# Reviewing an antibody Fv against a CBM2 domain

A tryptophan on one of the target's strands is the landmark of this site, a broad aromatic surface among mostly small and polar neighbors. The target is a CBM2 domain-containing protein from the Terrabacteria group, and the binder is an antibody Fv.

Target sequence: MAYTATSWSNGFTGDVTITNTGGAAVNGWALAFSFPNGQQVTNSWNAAVTQSGAAVTARNAGYNGTIAAGGTVSFGFQGTHGGTNQPPTGWALNGSPCTT

Starting design: VH: EVQLVQSGAEVKKPGASVKVSCKASGYTFTYYYIHWVRQAPGQGLEWIGGIDPKLDTTIYRRKFQGRVTMTADTSTSTVYMELSSLRSEDTAVYYCARIHPNDPHYWGQGTLVTVSS VL: DVQVTQSPSSLSASVGDRVTITCRSSQSLYDGDGFNYLSWYLHKPGKAPQLLIYEVSKRASGVPDRFSGSGSGTDFTLTISSLQPEDFATYYCMQDYTDSITFGQGTKVEIK

Co-folded model of the target and the binder:
């Protein structure tokens, strides 16, 4: 997966692209990650995002739940931060650690 | 305010193609899929497919694969749906929509496409 | 394709009545993590469809409290607690699980 953020004084947008490097299609995806700096998700697109403390789960939007082998999907979110906005850690797709 | 504004009504003969546009405003165009849904006279809503303007990727309902093409122009924030090999049963109101698992969803005003001999 | 089937196909009711519409999916819309991919729409002639309920039970912005949704997995319900004159419409459930969007066949609600 790849992550890009655009930040301003107390907010940011996060842009995530998931690439299926495996040999089989992914049918239904959930991407887990953790924010290191108290960031809070306030809005999302192309994914259903839930957050508990630092832990975040982004689930497919329904229409983008199948990722063919070698295929990609993207989603994004808006959030807040308190001045420091380092990228999330601990990325896992369907419980399996992701490469960045 | 989020708006989806569609092109005007079309009258076509069987075998022709139609291309309907959907201009989006009031949000970041590349953030959301745009979907197309139609309703034929006396029928329910039928999803045709959707496009991700960021990745320029499409998903089409199997029934329409081979006859439908969706494209996006990020410079004008406009999505197009082209349906080819038209038949009389393709007569319908065609809607573009921004559909998302969270509130809100937004719909265009609809475009009547009439296919008649 | 995941199919969703509504019941009833039509109904007649009076202002103030409680109305219940059901939606059954051919496969579970539950993701195993608390999320179900089911929404409800209202559609009036000459108007674009209007979202009423998303994620089974969450009311869309501006939707009155009389509209509520419930259910999980394969069985879902839209309830109108006290029907109003403006509620004359056709109601659709919609699933968007995995790689398709499917609408139910619709339920036409007519006011006596």
């Amino acid at each position: 997966m790849a992550y890009t953020a655009t930040s301003w004084s107390n907010g940011f947008t996060g842009d995530v692209t998931i690439t299926n490097t495996g040999g089989a299609a992914v049918n239904g995806w959930a991407l887990a990650f953790s924010f290191p700096n108290g960031q809070q998700v306030t809005n999302s697109w192309n994914a259903a995002v839930t957050q508990s403390g630092a832990a975040v789960t982004a689930r497919n939007a329904g229409y983008n739940g199948t990722i063919a082998a070698g295929g990609t999907v993207s989603f994004g979110f808006q959030g807040t931060h308190g001045g420091t906005n380092q990228p999330p850690t601990g990325w896992a797709l369907n419980g399996s650690p992701c490469t960045t | 305010e989020v708006q989806l504004v569609q092109s005007g009504a079309e009258v076509k003969k069987p075998g022709a193609s139609v291309k309907v546009s959907c201009k989006a405003s009031g949000y970041t165009f590349t953030y959301y899929y745009i979907h197309w849904v139609r309703q034929a006279p006396g029928q329910g809503l039928e999803w045709i497919g959707g496009i991700d303007p960021k990745l320029d990727t499409t998903i089409y309902r199997r029934k329409f694969q081979g006859r439908v093409t969706m494209t996006a122009d990020t410079s004008t924030s406009t999505v197009y749906m082209e349906l080819s090999s038209l038949r009389s049963e393709d007569t319908a109101v065609y809607y573009c929509a921004r559909i998302h698992p969270n509130d809100p969803h937004y719909w265009g005003q609809g475009t009547l496409v009439t296919v008649s001999s | 394709d995941v199919q969703v089937t509504q019941s009833p196909s039509s109904l007649s009711a009076s202002v103030g009545d409680r109305v219940t519409i059901t939606c059954r999916s051919s496969q579970s819309l539950y993701d195993g993590d608390g999320f179900n991919y089911l929404s409800w729409y209202l559609h009036k002639p000459g108007k674009a469809p209007q979202l009423l309920i998303y994620e089974v039970s969450k009311r869309a912005s501006g939707v009155p409290d009389r509209f509520s949704g419930s259910g999980s997995g394969t069985d879902f319900t839209l309830t109108i607690s006290s029907l109003q004159p403006e509620d004359f419409a056709t109601y659709y459930c919609m699933q968007d699980y995995t790689d398709s969007i499917t609408f139910g066949q619709g339920t036409k609600v007519e006011i006596k």

Binder residues are marked HC (heavy chain) or LC (light chain), with sequential numbering along each. All structures here are computed, so every effect on binding is a prediction rather than a measurement.

At the start, HC Tyr31 and Tyr32 lie against target Trp45, while HC Tyr33 and His35 meet target Tyr63. CDR-H2 reaches target Asp15 and Ser74, and the LC covers target Arg59 and the loop after it. Each mutant is made from, and compared with, the incumbent, the best design so far.

## 1. HC N102L

HC Asn102, in CDR-H3, only grazes target Ser44 and Ala47. The takeaway for N102L is that predicted binding deteriorates, so the starting design stays.

The mutant cannot be placed reliably on the target, leaving no contacts to interpret. Possibly this peripheral position suits a polar side chain better than a greasy one.

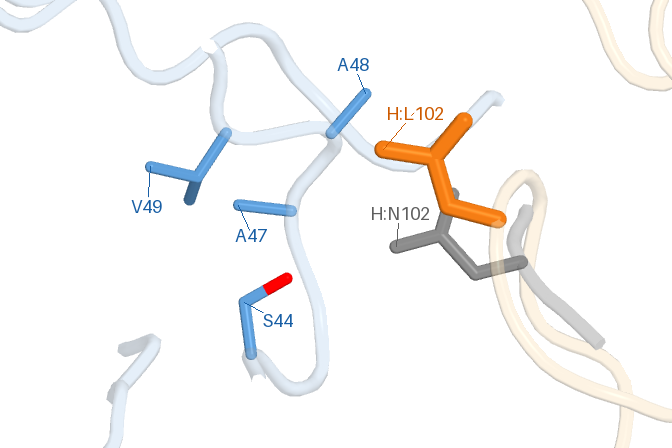
HC N102L near target Ser44, Ala47 and Ala48, with the old side chain in gray, the new one in orange and target residues in blue. Dashes in these pictures mark polar contacts in a single prediction; the description keeps to bonds found in a majority of the models.

## 2. LC D99R

LC Asp99, in CDR-L3, shares a backbone-to-backbone hydrogen bond with target Gly62. D99R is predicted to leave the binder holding the target less tightly, and it is dropped.

No trustworthy model of this complex emerges. A long, positive arginine may fit poorly so close to the target loop, but that is conjecture.

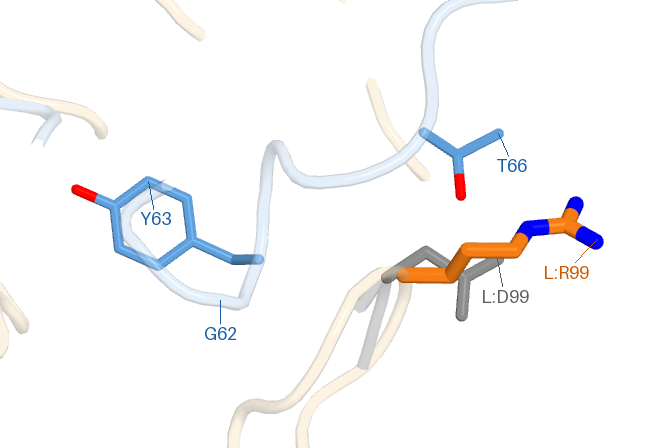
LC D99R beside target Gly62, Tyr63 and Thr66.

## 3. LC D96H

LC Asp96, also in CDR-L3, rests against target Gly62. Swap in histidine and the design ends up a far stronger binder in the prediction, making this mutant the incumbent.

LC His96 hydrogen-bonds to the backbone of target Ala61, and LC Asp99 gains a bond to the backbone of target Thr66. Histidine can donate a hydrogen bond to a carbonyl, which a charged aspartate cannot, and this may seat the whole CDR better.

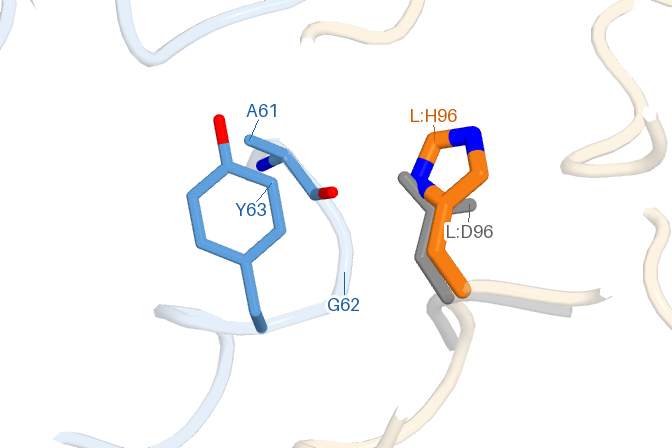
LC D96H with target Ala61, Gly62 and Tyr63.

## 4. LC F35Y

LC Phe35, in CDR-L1, leans on target Ala48. From what the model says, F35Y likely enhances binding, and it is carried forward.

The tyrosine keeps that contact and shows no new hydrogen bond. Elsewhere, HC Pro101 meets target Ala47 and LC Asp33 adds a backbone hydrogen bond to target Arg59, while HC His100 loses its hold on target Trp45 and the backbone of Asn46 and Ala47. The benefit may come from a small repositioning, though these mixed changes do not clearly explain it.

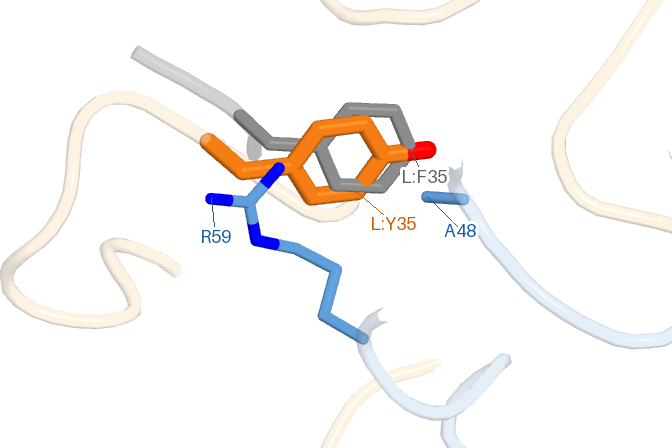
LC F35Y near target Ala48 and Arg59.

## 5. HC D52Y

HC Asp52, in CDR-H2, hydrogen-bonds to target Ser74. For D52Y, the takeaway is that computed binding deteriorates sharply, so aspartate remains.

The tyrosine merely brushes target Asn46 and Ser74. Besides the lost hydrogen bond, HC Lys54 comes away from target Ser74, HC Leu55 leaves target Thr72, and HC Tyr33 loses its bond to target Asn46. The bulky ring probably displaces this edge of the interface, outweighing contacts regained in CDR-H3 and CDR-L3.

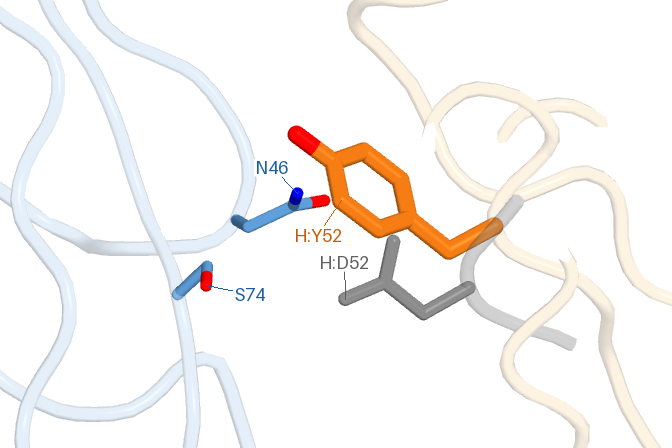
HC D52Y with target Asn46 and Ser74.

## 6. LC D99Y

LC Asp99 now supplements its backbone bond to target Gly62 with hydrogen bonds to the backbone of target Gly65 and Thr66 and to the Thr66 side chain. D99Y is expected to leave the binder gripping far less tightly, and the incumbent stands.

Of these bonds, only the one to target Gly62 survives. HC Pro101 also leaves target Ala47, and LC Asp33 loses its backbone bond to target Arg59. Tyrosine seems too large to reproduce the close polar network.

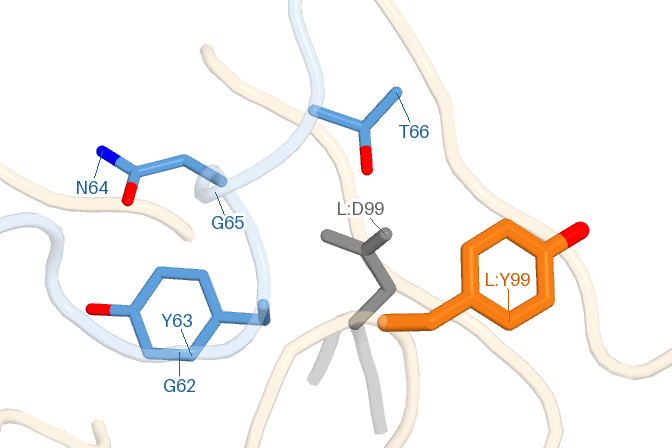
LC D99Y along the target loop from Gly62 to Thr66.

## 7. HC H100N

In the incumbent, HC His100 of CDR-H3 makes only glancing contact with target Ser44, Trp45, Asn46 and Tyr63. Swap in asparagine and the result is a stronger predicted binder, which becomes the incumbent.

HC Asn100 hydrogen-bonds to the backbone of target Ser44 and Asn46 and lies against Trp45, although LC Asp33 gives up its backbone bond to target Arg59. Histidine makes the same contacts in the starting design, so the smaller amide appears to recover them in the current arrangement.

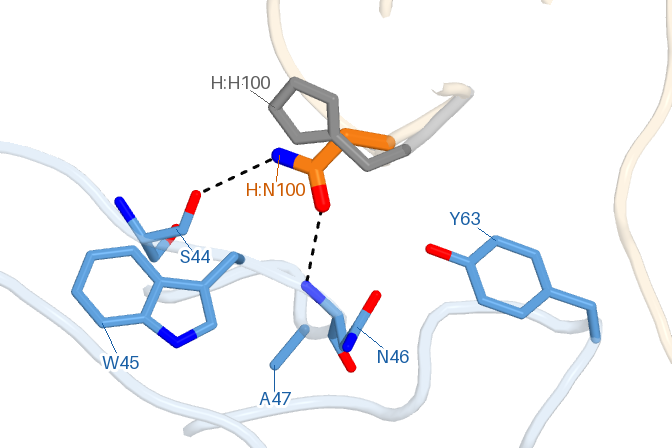
HC H100N among target Ser44, Trp45, Asn46 and Tyr63.

## 8. LC H96D

LC His96 hydrogen-bonds to the backbone of target Ala61, and this swap restores the starting aspartate. According to the model, H96D likely diminishes binding by a wide margin, so histidine is kept.

Aspartate returns to resting on target Gly62 without the Ala61 bond, and LC Tyr37 loses its packing against both. A new backbone bond from LC Ser100 to target Gly62 does not compensate. Swaps in both directions thus support a role for the histidine's hydrogen bond.

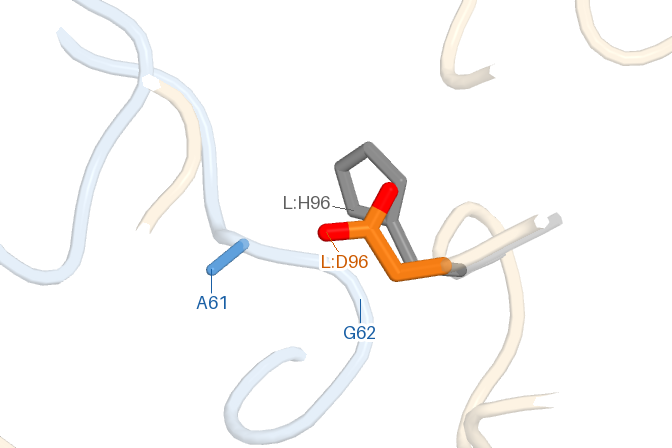
LC H96D beside target Ala61 and Gly62.

## 9. HC Y33H

HC Tyr33, in CDR-H1, spans target Asn46, Tyr63 and Asn64 and makes a backbone hydrogen bond to Asn46. The takeaway for Y33H is a decline in predicted binding, and it is set aside.

Histidine still touches target Asn46 and Tyr63, but loses Asn64 and the hydrogen bond. The smaller ring probably covers too little of this patch.

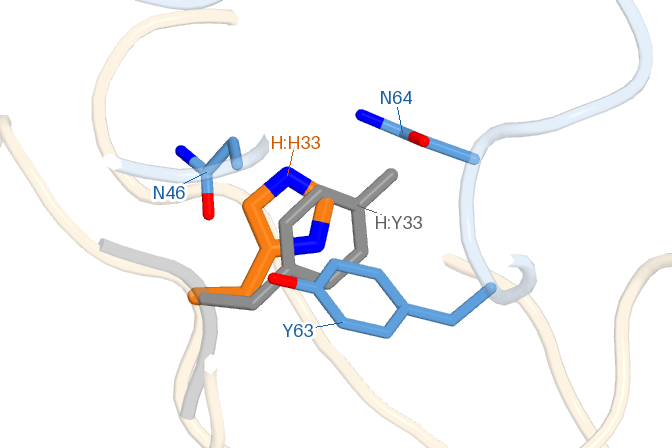
HC Y33H with target Asn46, Tyr63 and Asn64.

## 10. HC Y31R

HC Tyr31, in CDR-H1, lies on target Trp45 and bonds through its backbone to target Asn46. In the model, Y31R leaves the binder holding about as tightly, and the incumbent keeps tyrosine.

Arginine preserves both interactions. Its long chain and flat guanidinium can plausibly cover an indole much as a ring does, and the backbone bond needs no particular side chain.

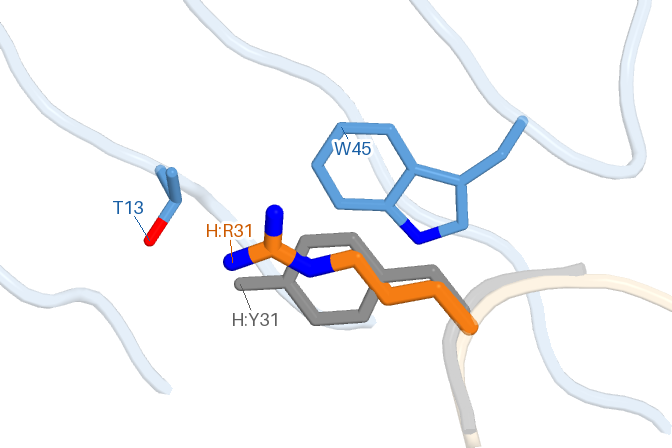
HC Y31R near target Thr13 and Trp45.

## 11. HC N102Q

HC Asn102 now sits just within reach of target Asn43 and Ser44. Swap in glutamine and the mutant is predicted to bind much like the incumbent, which stays.

The longer amide forms a hydrogen bond to target Ser44. At the rim, such a bond may do little more than replace one with water.

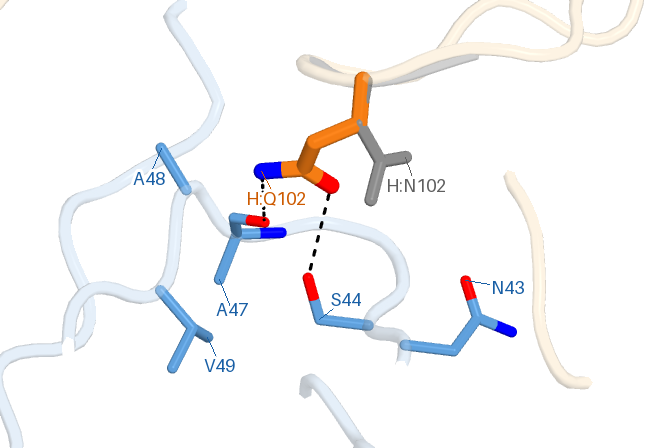
HC N102Q near target Asn43, Ser44 and Ala47.

## 12. HC L55F

HC Leu55, in CDR-H2, nestles against target Thr72, Val73 and Ser74. The model suggests that L55F likely diminishes binding, so it is not adopted.

Phenylalanine retains target Val73 and Ser74 but loses Thr72. A flat ring may follow this strand less closely than a branched aliphatic side chain.

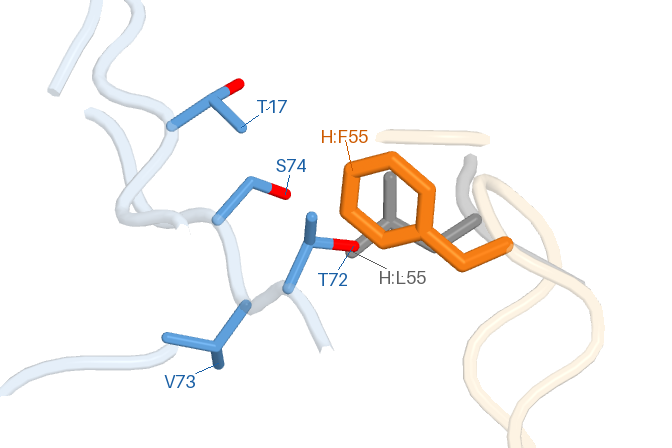
HC L55F with target Thr17, Thr72, Val73 and Ser74.

## 13. HC Y33L

This swap replaces the ring of HC Tyr33, which covers target Asn46, Tyr63 and Asn64, with an aliphatic group. The takeaway for Y33L is that modeled binding falls steeply, and tyrosine stays.

Leucine keeps the backbone bond to target Asn46 and touches Asn46 and Tyr63, but misses Asn64. New contacts elsewhere, including a bond from HC Lys54 to target Thr17, do not offset this. Both replacements lose target Asn64, suggesting that reach matters, and leucine's larger penalty may reflect its lack of an aromatic face.

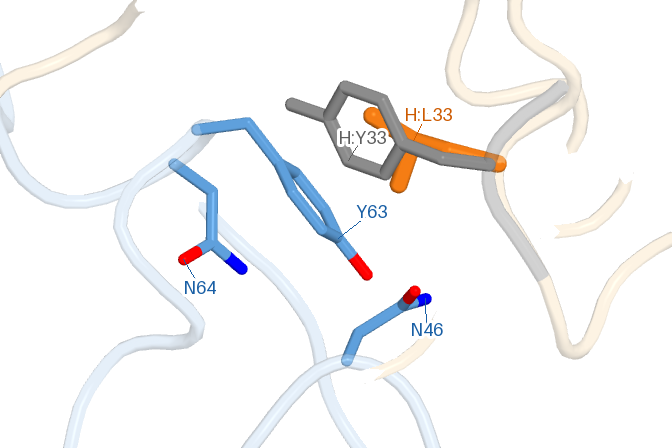
HC Y33L beside target Asn46, Tyr63 and Asn64.

## 14. HC P101F

HC Pro101, in CDR-H3, tucks among target Ala47, Ala48 and Ala61. P101F is predicted to leave the binder much more loosely attached, and it is discarded.

Phenylalanine trades target Ala61 for Ser44, and HC Tyr33 loses its backbone bond to target Asn46. The ring is probably too large for this alanine patch, and removing proline may also loosen the CDR.

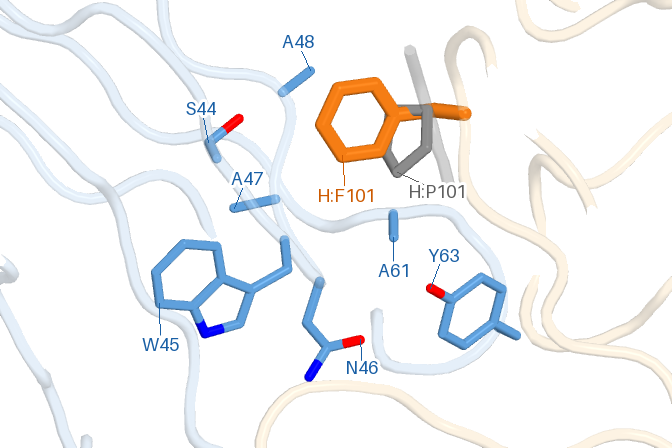
HC P101F among target Ser44, Ala47, Ala48 and Ala61.

## 15. HC L55I

HC Leu55 lies along the target strand from Thr72 to Ser74. Swap in its isomer, isoleucine, and computed binding ends up about level with the incumbent, so leucine remains.

Isoleucine covers the same stretch, including target Thr72. Size and aliphatic character seem to matter more than where the chain branches.

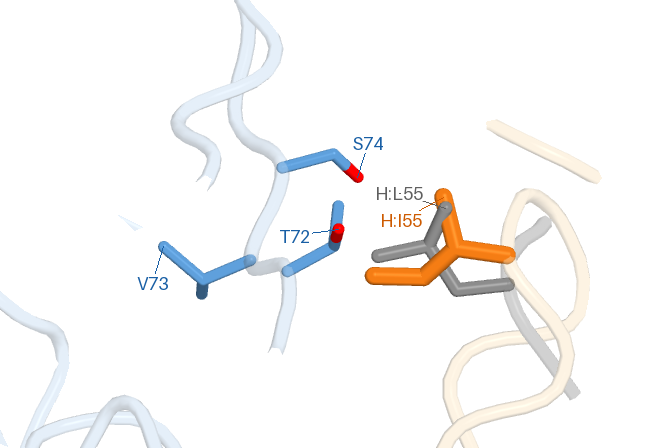
HC L55I against target Thr72, Val73 and Ser74.

## 16. LC D99N

LC Asp99 bonds to the backbone of target Gly62 and to both backbone and side chain of target Thr66. From what the model says, D99N likely has little effect on binding, and the incumbent is unchanged.

Asparagine keeps all these bonds, though LC Tyr37 slips off target Gly62. Taken with the arginine and tyrosine mutants, this suggests that the position needs a short polar group, with the negative charge optional.

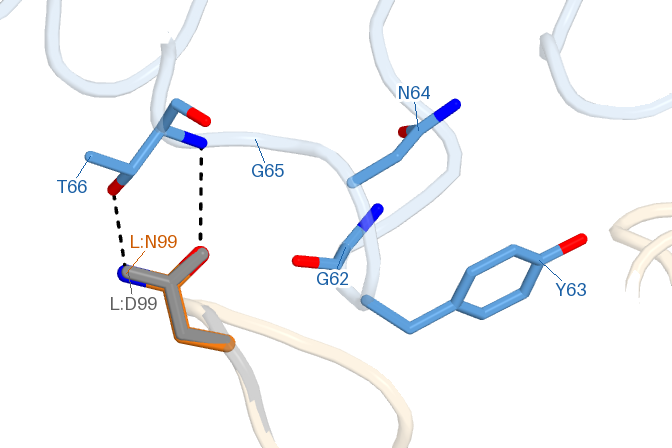
LC D99N along the target loop from Gly62 to Thr66.

## 17. HC K54M

HC Lys54, in CDR-H2, forms a salt bridge with target Asp15 and touches target Ser74. For K54M, the takeaway is weaker predicted binding, so lysine is retained.

Methionine is similarly long but uncharged, and only skims target Ser74. The missing salt bridge is the likely cost, despite a new hydrogen bond from HC Asn102 to target Ser44.

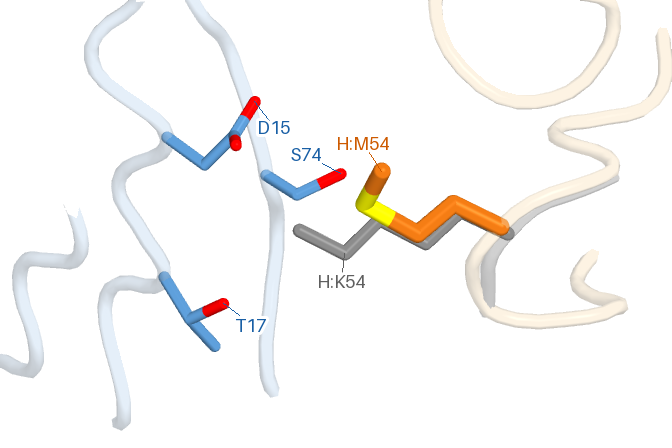
HC K54M near target Asp15, Thr17 and Ser74.

## The final design and what the target wants

The best design is mutant 7, which carries LC D96H, LC F35Y and HC H100N. It is predicted to bind far better than the start, and its interface is modeled with confidence.

Final design: VH: EVQLVQSGAEVKKPGASVKVSCKASGYTFTYYYIHWVRQAPGQGLEWIGGIDPKLDTTIYRRKFQGRVTMTADTSTSTVYMELSSLRSEDTAVYYCARINPNDPHYWGQGTLVTVSS VL: DVQVTQSPSSLSASVGDRVTITCRSSQSLYDGDGYNYLSWYLHKPGKAPQLLIYEVSKRASGVPDRFSGSGSGTDFTLTISSLQPEDFATYYCMQHYTDSITFGQGTKVEIK

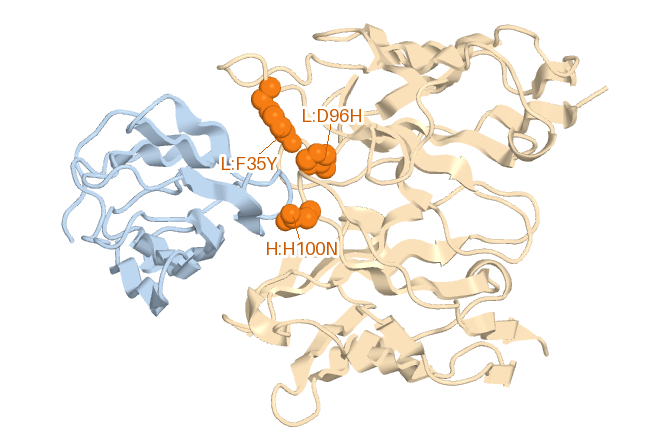
The whole final complex, with the target in pale blue, the binder in pale orange and the side chains of LC D96H, LC F35Y and HC H100N as orange spheres.

The predictions favor compact polar side chains that hydrogen-bond to the target's backbone: histidine at LC 96 for Ala61, asparagine at HC 100 for Ser44 and Asn46, and aspartate or asparagine at LC 99 for Thr66. They also favor HC Asp52 opposite target Ser74 and a positive HC Lys54 opposite target Asp15.

For packing, they prefer tyrosine at HC 33 across target Asn46, Tyr63 and Asn64, proline at HC 101 in the alanine patch, tyrosine at LC 35, and leucine or isoleucine at HC 55. There is latitude at HC 31, where tyrosine or arginine covers target Trp45, and at HC 102, where either amide serves.

The predictions argue against aromatic bulk at HC 52, HC 55, HC 101 and LC 99, and against shrinking HC Tyr33 or neutralizing HC Lys54. They likewise disfavor aspartate at LC 96, arginine at LC 99 and leucine at HC 102.